Tuning a minibinder against a bacterial DUF5615 protein

The starting design is a helical minibinder of 71 residues that rests its first two helices against a bacterial DUF5615 domain-containing protein, mostly on the target's loops.

Target sequence: MMRLFLDECLSPRVANELMAEEGYYVVHPRNQGGLGEADHTVLARCIENNLIVVTENARDFRALAARADIHPGMIILPCLGRVQAKALIGAAIAHLGTLGDPSDVMVNKVLEAEADGTLTLYDLPEE

Starting binder sequence: QSPDEEAAIRFFMLGRYLRAAGGNAKKYRRVLRYYTRAAKKIENPDVRRRVTERLREHRVVLRELERRAAQ

A model of the two together, with the target as the first chain:
């Protein structure tokens, strides 16, 4: 079962739809509180609660994850709006499913989506 | 969520992170470093003791990985 944290820049409607349609466990700050928290606090909570971060803010989250001992993974989206964000999340999870159990595949990984639908899965530098 | 439920969720993933380390001693050590710190935050002393014992078992594996990497 997918466990996701959607960053506050993403619509909470996407979170609600993923839960209703796919049965994923999805956290969004507008639903559970925590709006405006620093990114390092957000990532620490996601690590503690086994939540894959879904964000449009690639630079800040990549830098934090590179310094972490572990993380459950992150999905980076282009800034394209609610409908396309939901579609790209679905495509990302389907792609991970072709590689294995998505939660196992994502351990310590980044999956980056581009506007054209291109998906790149990679490790962050350890240093 | 109670502290015990949070600890169970957190430590459920221990095996996955260790497998992802793939026998790499440095990655294995980082996983155990994280969970050792997390175990200190467990309030229930019985749960903390059980988790600490399981981490000790994994540290035996880590020592062997480090020994092989030093050869």
């Amino acid at each position: 079962m997918m466990r996701l944290f959607l960053d506050e820049c993403l619509s909470p409607r996407v979170a609600n739809e993923l839960m209703a349609e796919e049965g994923y466990y999805v956290v969004h700050p507008r639903n559970q509180g925590g709006l405006g928290e620093a990114d390092h606090t957000v990532l620490a909570r996601c690590i503690e609660n086994n939540l894959i971060v879904v964000t449009e803010n690639a630079r800040d989250f990549r830098a934090l994850a590179a310094r972490a001992d572990i993380h459950p993974g992150m999905i980076i989206l282009p800034c394209l709006g609610r409908v396309q964000a939901k579609a790209l999340i679905g495509a990302a999870i389907a792609h991970l499913g072709t590689l294995g159990d998505p939660s196992d595949v994502m351990v310590n990984k980044v999956l980056e989506a581009e506007a054209d639908g291109t998906l790149t899965l990679y490790d962050l530098p350890e240093e | 969520q109670s502290p015990d439920e949070e600890a169970a969720i957190r430590f459920f993933m221990l095996g996955r992170y260790l497998r992802a380390a793939g026998g790499n001693a440095k990655k294995y050590r980082r996983v155990l470093r994280y969970y050792t710190r997390a175990a200190k935050k467990i309030e229930n002393p019985d749960v903390r003791r059980r988790v600490t014992e399981r981490l000790r078992e994994h540290r035996v594996v880590l020592r062997e990985l480090e020994r092989r990497a030093a050869q």

Every structure and binding outcome here is computed rather than measured.

On binder helix 1, M13, R16, Y17 and A20 cover a patch that includes target N50, H71, D104 and V107. On helix 2, binder V31, Y34 and Y35 gather around target I70, while binder R33 and R37 form salt bridges with target D69. Each round mutates the best binder so far, called the reference, beginning with this one.

Q: How would you characterise the impact of Y17Q on the bound state?

A: The bound state is predicted to be greatly destabilised. Binder Y17 lies against target I70, H71, V107 and N108 and hydrogen-bonds to the backbone of H71. With glutamine, no reliable binding arrangement emerges. Glutamine can form hydrogen bonds too, but probably lacks the reach and broad packing surface of tyrosine. The reference is unchanged.

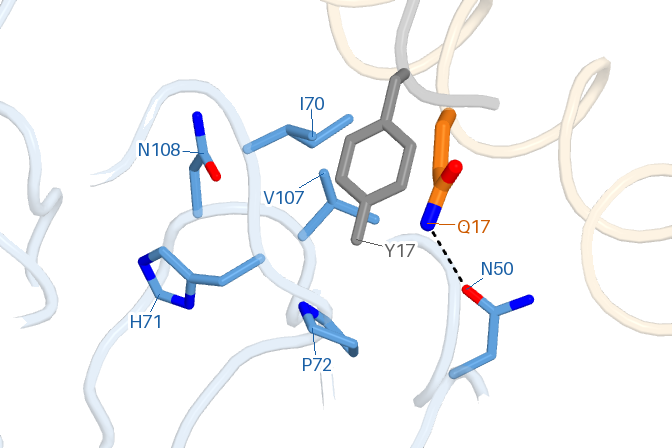
Y17Q is shown with the old side chain in gray, the new one in orange, and target N50, I70, H71, P72, V107 and N108 in blue. In every panel, a dashed line is a polar contact in that particular model; the text follows the consensus of the predictions, so the two can differ.

Q: By your estimate, does K26R/K27E/R30Y improve, impair or maintain binding?

A: It is expected to impair binding severely, and is set aside. In the reference, binder K26 only grazes target E126 and E127, binder K27 pairs with target E126, and binder R30 leans on target D69. The variant has no dependable placement. Turning a lysine into an acid beside the target's acidic tail may cause repulsion, though the three mutations cannot be judged separately.

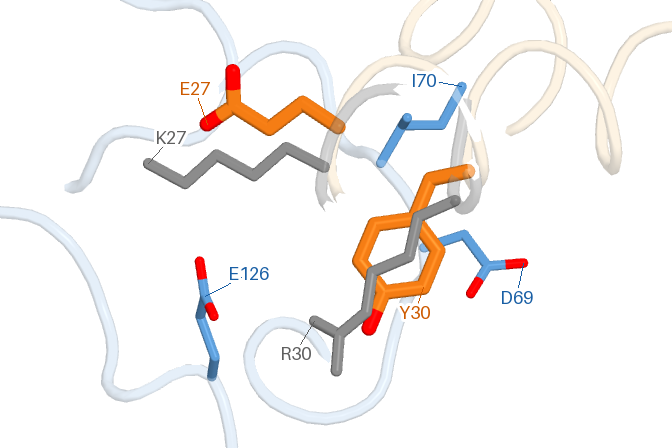
R30Y and K27E are overlaid on the reference pose near target D69, I70 and E126.

Q: Does A20R/Y34P/R37L disrupt the binder's association with the target?

A: Yes, the modelled association is badly disrupted, so the reference stands. Binder A20 normally touches target V107, binder Y34 covers target I47 and I70, and binder R37 pairs with target D69. The variant finds no convincing fit. Any of the three could be responsible: arginine adds bulk, proline tends to break helices, and leucine cannot form a salt bridge.

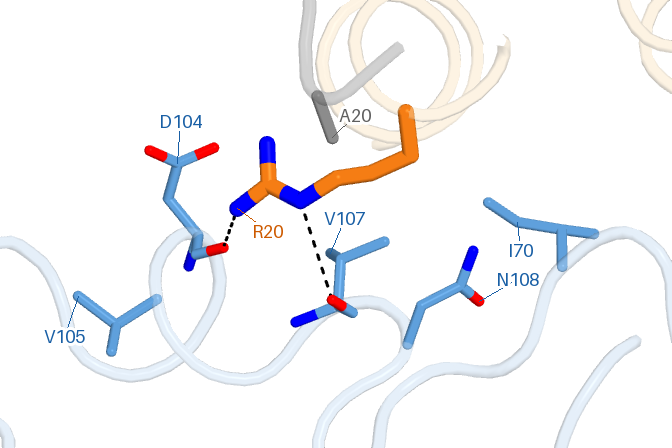
A20R is shown with target I70, D104, V105, V107 and N108.

Q: Is the Y17P variant a stronger binder?

A: No, it is predicted to be far weaker, and is dropped. Proline offers neither the aromatic ring that meets target I70 and V107 nor the hydroxyl to reach the backbone of target H71, and the binder's position becomes uncertain. It may also distort helix 1, although the glutamine result suggests that losing tyrosine is damaging enough.

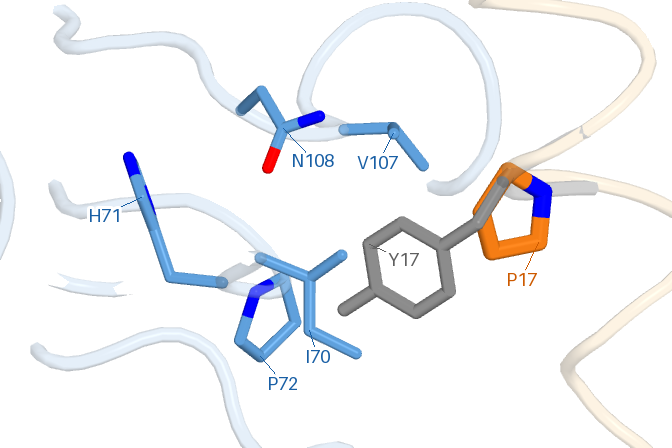
Y17P is overlaid on the reference pose among target I70, H71, P72, V107 and N108.

Q: Would the I9F/R30Q/R33K variant bind the target less well than the reference?

A: Yes, much less well in the prediction, so it is not kept. Binder I9 has no lasting target contact, whereas binder R30 and R33 both engage target D69. The variant cannot be placed with confidence. Glutamine removes a charge and lysine offers fewer hydrogen-bonding options than arginine, which could loosen the hold on that aspartate, but an indirect effect of I9F is also possible.

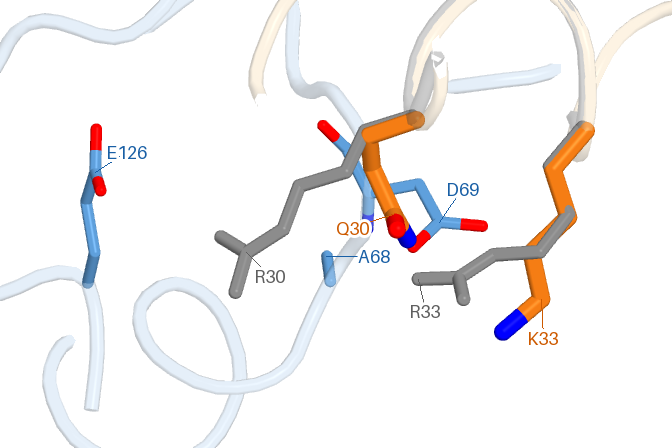
R30Q and R33K are overlaid on the reference pose beside target A68, D69 and E126.

Q: Should H58D be carried into affinity maturation?

A: Yes; it seems to boost predicted binding, and this variant becomes the reference. Position 58 lies on binder helix 3, where neither histidine nor aspartate keeps steady contact with the target, so the contacts do not explain the gain. An acid might suit this arginine-rich helix, but that is conjecture.

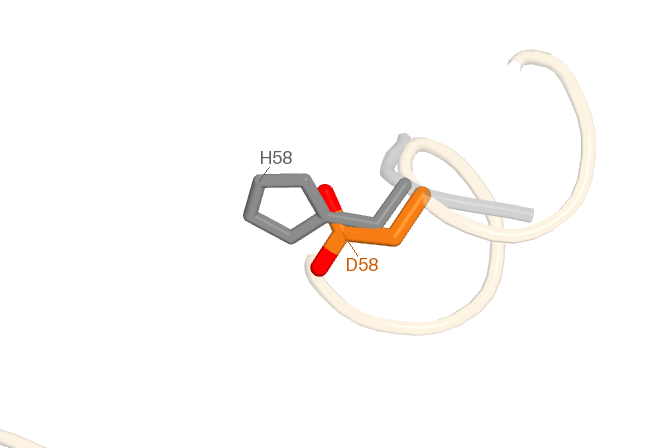
H58D is shown with no target residue close enough to be drawn.

Q: What does F12Y/K27A/Y35F do to the bound state?

A: The modelled bound state is greatly stabilised, and all three mutations join H58D in the reference. Binder position 12, previously without steady contact, now brushes target D104. Binder K27 by this stage only skims target D123 and E127, and alanine keeps a faint touch on the latter. Binder F35 rests on target I70 as the tyrosine did, a sensible match for a nonpolar side chain.

Elsewhere, binder R16 gains hydrogen bonds to target N50 and the backbone of target S103, and also settles against S103. That richer network may contribute to the gain, but no single mutation can take the credit.

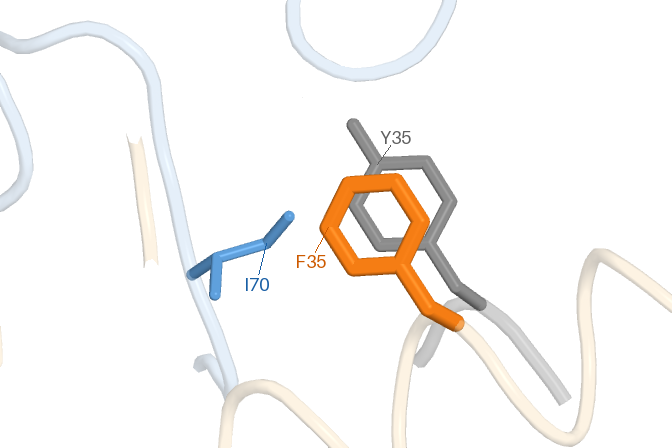
Y35F is shown beside target I70.

Q: Would you expect Y17N to improve, impair or maintain binding?

A: It is predicted to impair binding sharply, and the tyrosine stays. A well-defined contact with target I70, H71, V107 and N108 gives way to an unresolved complex. Asparagine is even shorter than glutamine, so it presumably can neither fill the space nor reach the target backbone.

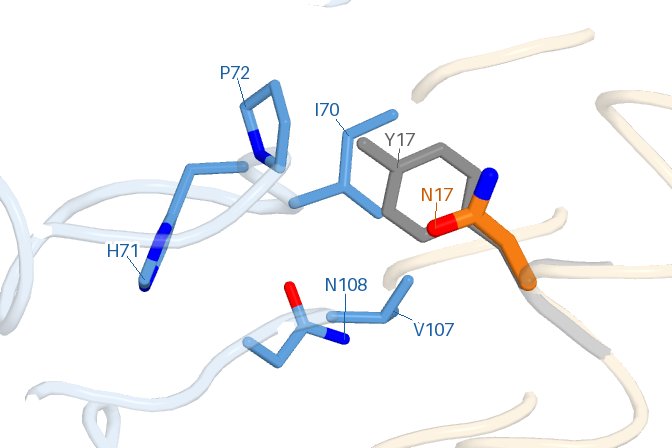
Y17N is overlaid on the reference pose among target I70, H71, P72, V107 and N108.

Q: Does V31M disrupt association with the target?

A: Yes, the computed association is severely disrupted, so valine is retained. Binder V31 on helix 2 sits against target I70, and with methionine no trustworthy docking emerges. Both side chains are hydrophobic, which suggests that shape matters here: the longer, more flexible methionine may not fit where compact valine does.

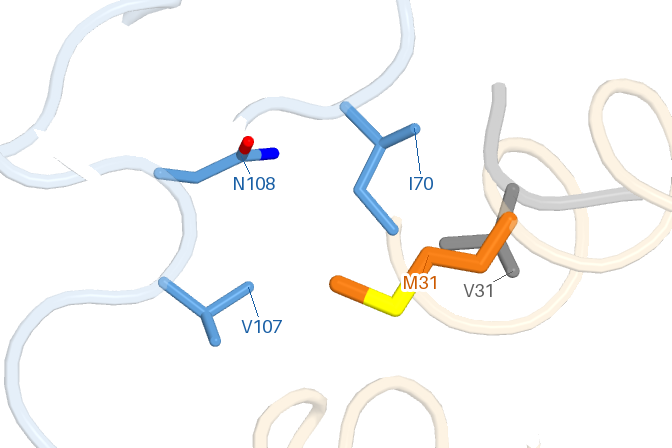
V31M is shown with target I70, V107 and N108.

Q: Does R16K/R33Y/Y34R make a stronger binder?

A: No, it is modelled as a far weaker one, and the reference holds. Binder R16 links target N50, S103, D104 and V107, binder R33 pairs with target D69, and binder Y34 covers target I47 and I70. The variant has no settled position. Plausibly lysine cannot reproduce the arginine's network, tyrosine gives up a salt bridge, and the new arginine puts charge on a nonpolar patch, but their shares are unknown.

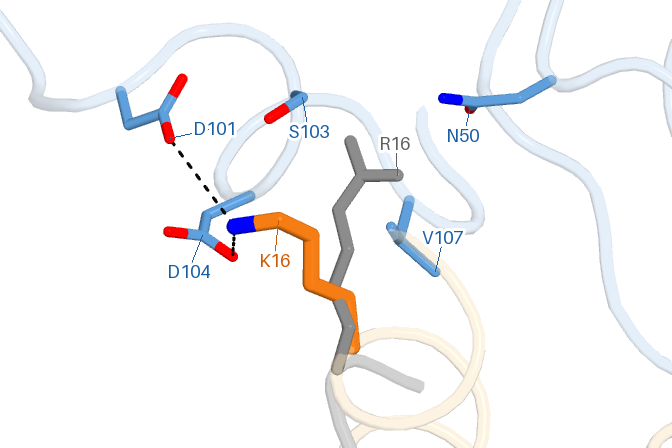
R16K is shown with target N50, D101, S103, D104 and V107.

Q: Would R16K/Y17R/Y34M bind less well than the reference?

A: Yes, it is expected to bind far less well, and is discarded. It replaces the binder arginine that pairs with target D104 and both binder tyrosines that meet target I70, leaving no clear binding mode. Given the earlier rounds at position 17, Y17R alone might suffice, though this combination does not isolate it.

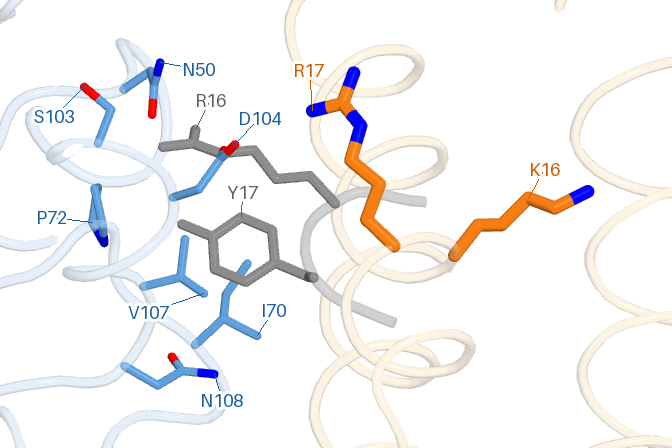
Y17R and R16K are overlaid on the reference pose near target N50, I70, S103, D104 and V107.

Q: Does M13D/Y34W/R37T belong in affinity maturation?

A: No; it seems to undermine predicted binding heavily. In the reference, binder M13 lies against target N50, binder Y34 against target I47 and I70, and binder R37 bridges to target D69. No credible arrangement replaces these contacts. Aspartate removes nonpolar surface, tryptophan may be too bulky, and threonine loses the charge, so the cause could be any or all of them.

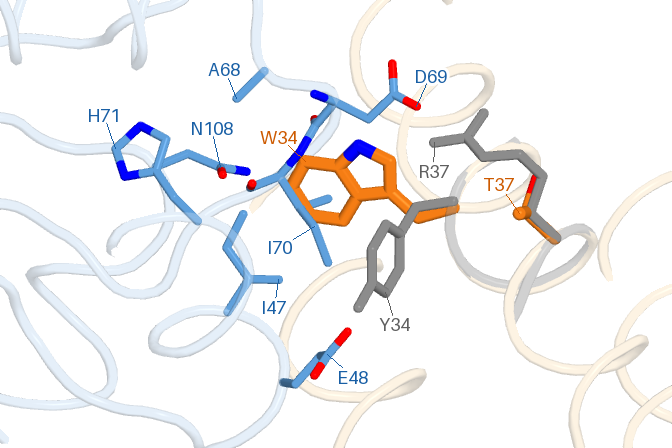
Y34W and R37T are overlaid on the reference pose near target I47, E48, D69 and I70.

Q: How does V31F affect the bound state?

A: It is predicted to destabilise it greatly, so the reference keeps V31. Where valine touches only target I70, phenylalanine also reaches target V107 and N108. Meanwhile binder R19 gains a salt bridge to target D104, and binder Y34 leaves target I47 and picks up target D69. The larger ring seems to shift the interface out of its preferred fit. As with methionine, extra size appears costly, even when it brings more contacts.

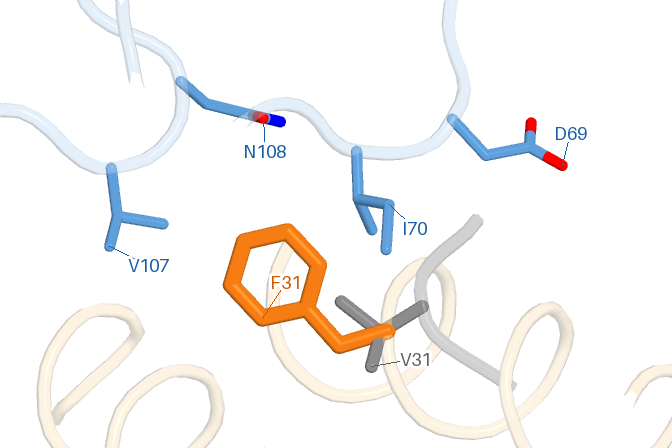
V31F is shown with target D69, I70, V107 and N108.

Q: Is Y34D likely to improve, impair or maintain binding?

A: The prediction is a large impairment, and the mutation is left out. Binder Y34 spreads its ring over target I47 and I70, whereas the aspartate variant cannot be positioned reliably. A short, charged side chain is probably a poor partner for two isoleucines, and the nearby target acids E48 and D69 may repel it.

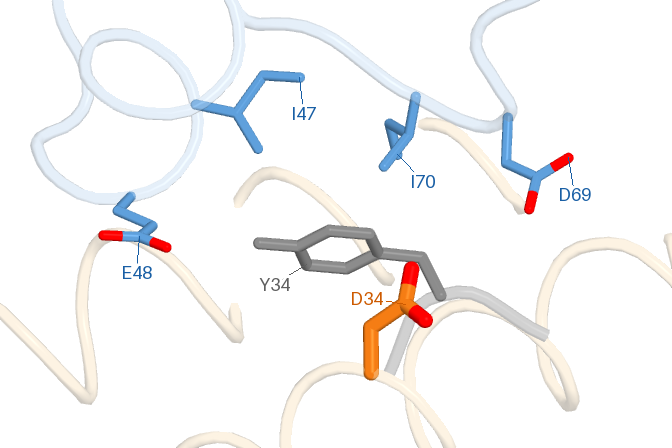
Y34D is shown with target I47, E48, D69 and I70.

Q: Does R16A interfere with the binder's association with the target?

A: Yes, the modelled association is strongly disrupted, so arginine remains. Binder R16 hydrogen-bonds to target N50 and the S103 backbone, lies along target S103 and V107, and forms a salt bridge with target D104. Alanine keeps no steady contact at all. Because this mutation comes alone, it is good evidence that the arginine helps hold the predicted interface together.

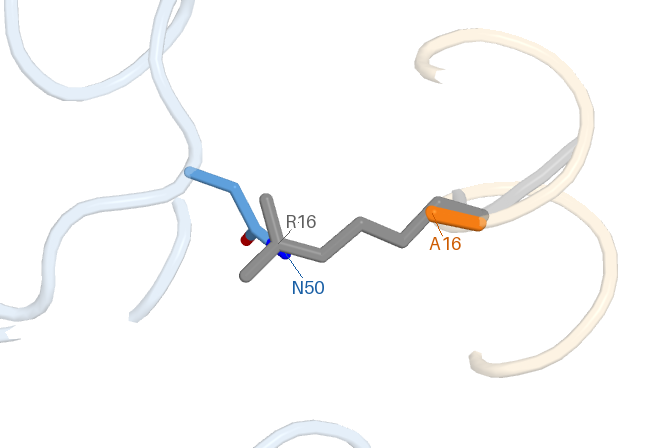
R16A is shown near target N50, with the old binder laid onto the new pose.

Q: Is Y17F a stronger binder than the reference?

A: No, it is computed to be much weaker, and is not adopted. Phenylalanine still nestles against target I70, H71 and V107 and adds target P72, but it loses both the contact with target N108 and the hydrogen bond to the H71 backbone. Only a hydroxyl has been removed, which suggests that the ring needs its polar anchor.

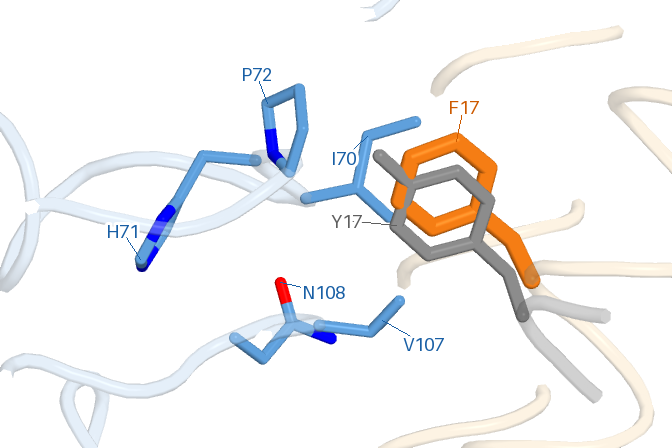
Y17F is shown with target I70, H71, P72, V107 and N108.

Q: Would the Y17L variant hold the target less well than the reference does?

A: Yes, far less well by prediction, so the reference is unchanged. Leucine lacks both the flat ring that meets target I70 and V107 and the hydroxyl for the backbone of target H71, and no definite complex emerges. In line with the phenylalanine result, hydrophobicity alone appears insufficient here.

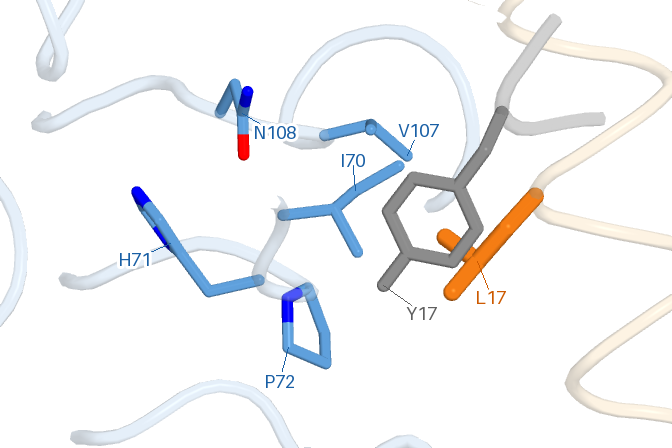
Y17L is shown with target I70, H71, P72, V107 and N108.

The best design overall is F12Y/K27A/Y35F/H58D, which has a confidently modelled interface and is predicted to bind far better than the start.

Final binder sequence: QSPDEEAAIRFYMLGRYLRAAGGNAKAYRRVLRYFTRAAKKIENPDVRRRVTERLREDRVVLRELERRAAQ

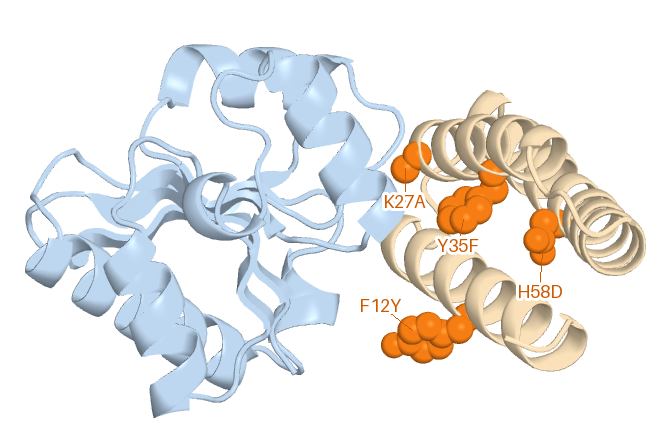
The whole final complex is shown with the target in pale blue, the binder in pale orange, and side chains that differ from the start as orange spheres.

The predictions favor a binder that surrounds target I70 with well-fitted nonpolar surface and secures it with specific polar contacts. On helix 1, they favor tyrosine at 17, apparently for both its ring and its hydrogen bond to the backbone of target H71, and arginine at 16 to link target N50, S103 and D104. On helix 2, they favor compact valine at 31 and tyrosine at 34, with phenylalanine at 35 as part of the best combination.

Around that core, the best model keeps binder M13 on target N50, binder A20 on target V107, and binder R33 and R37 paired with target D69, while binder N24 and R30 engage target E127. None of these is tested alone, so their individual importance is less certain. Aspartate at binder position 58 is also favored, despite having no steady target contact.

The predictions argue against replacing binder Y17, even with phenylalanine, trimming R16 to alanine, enlarging V31, or putting a charge at position 34, which faces the target's isoleucines.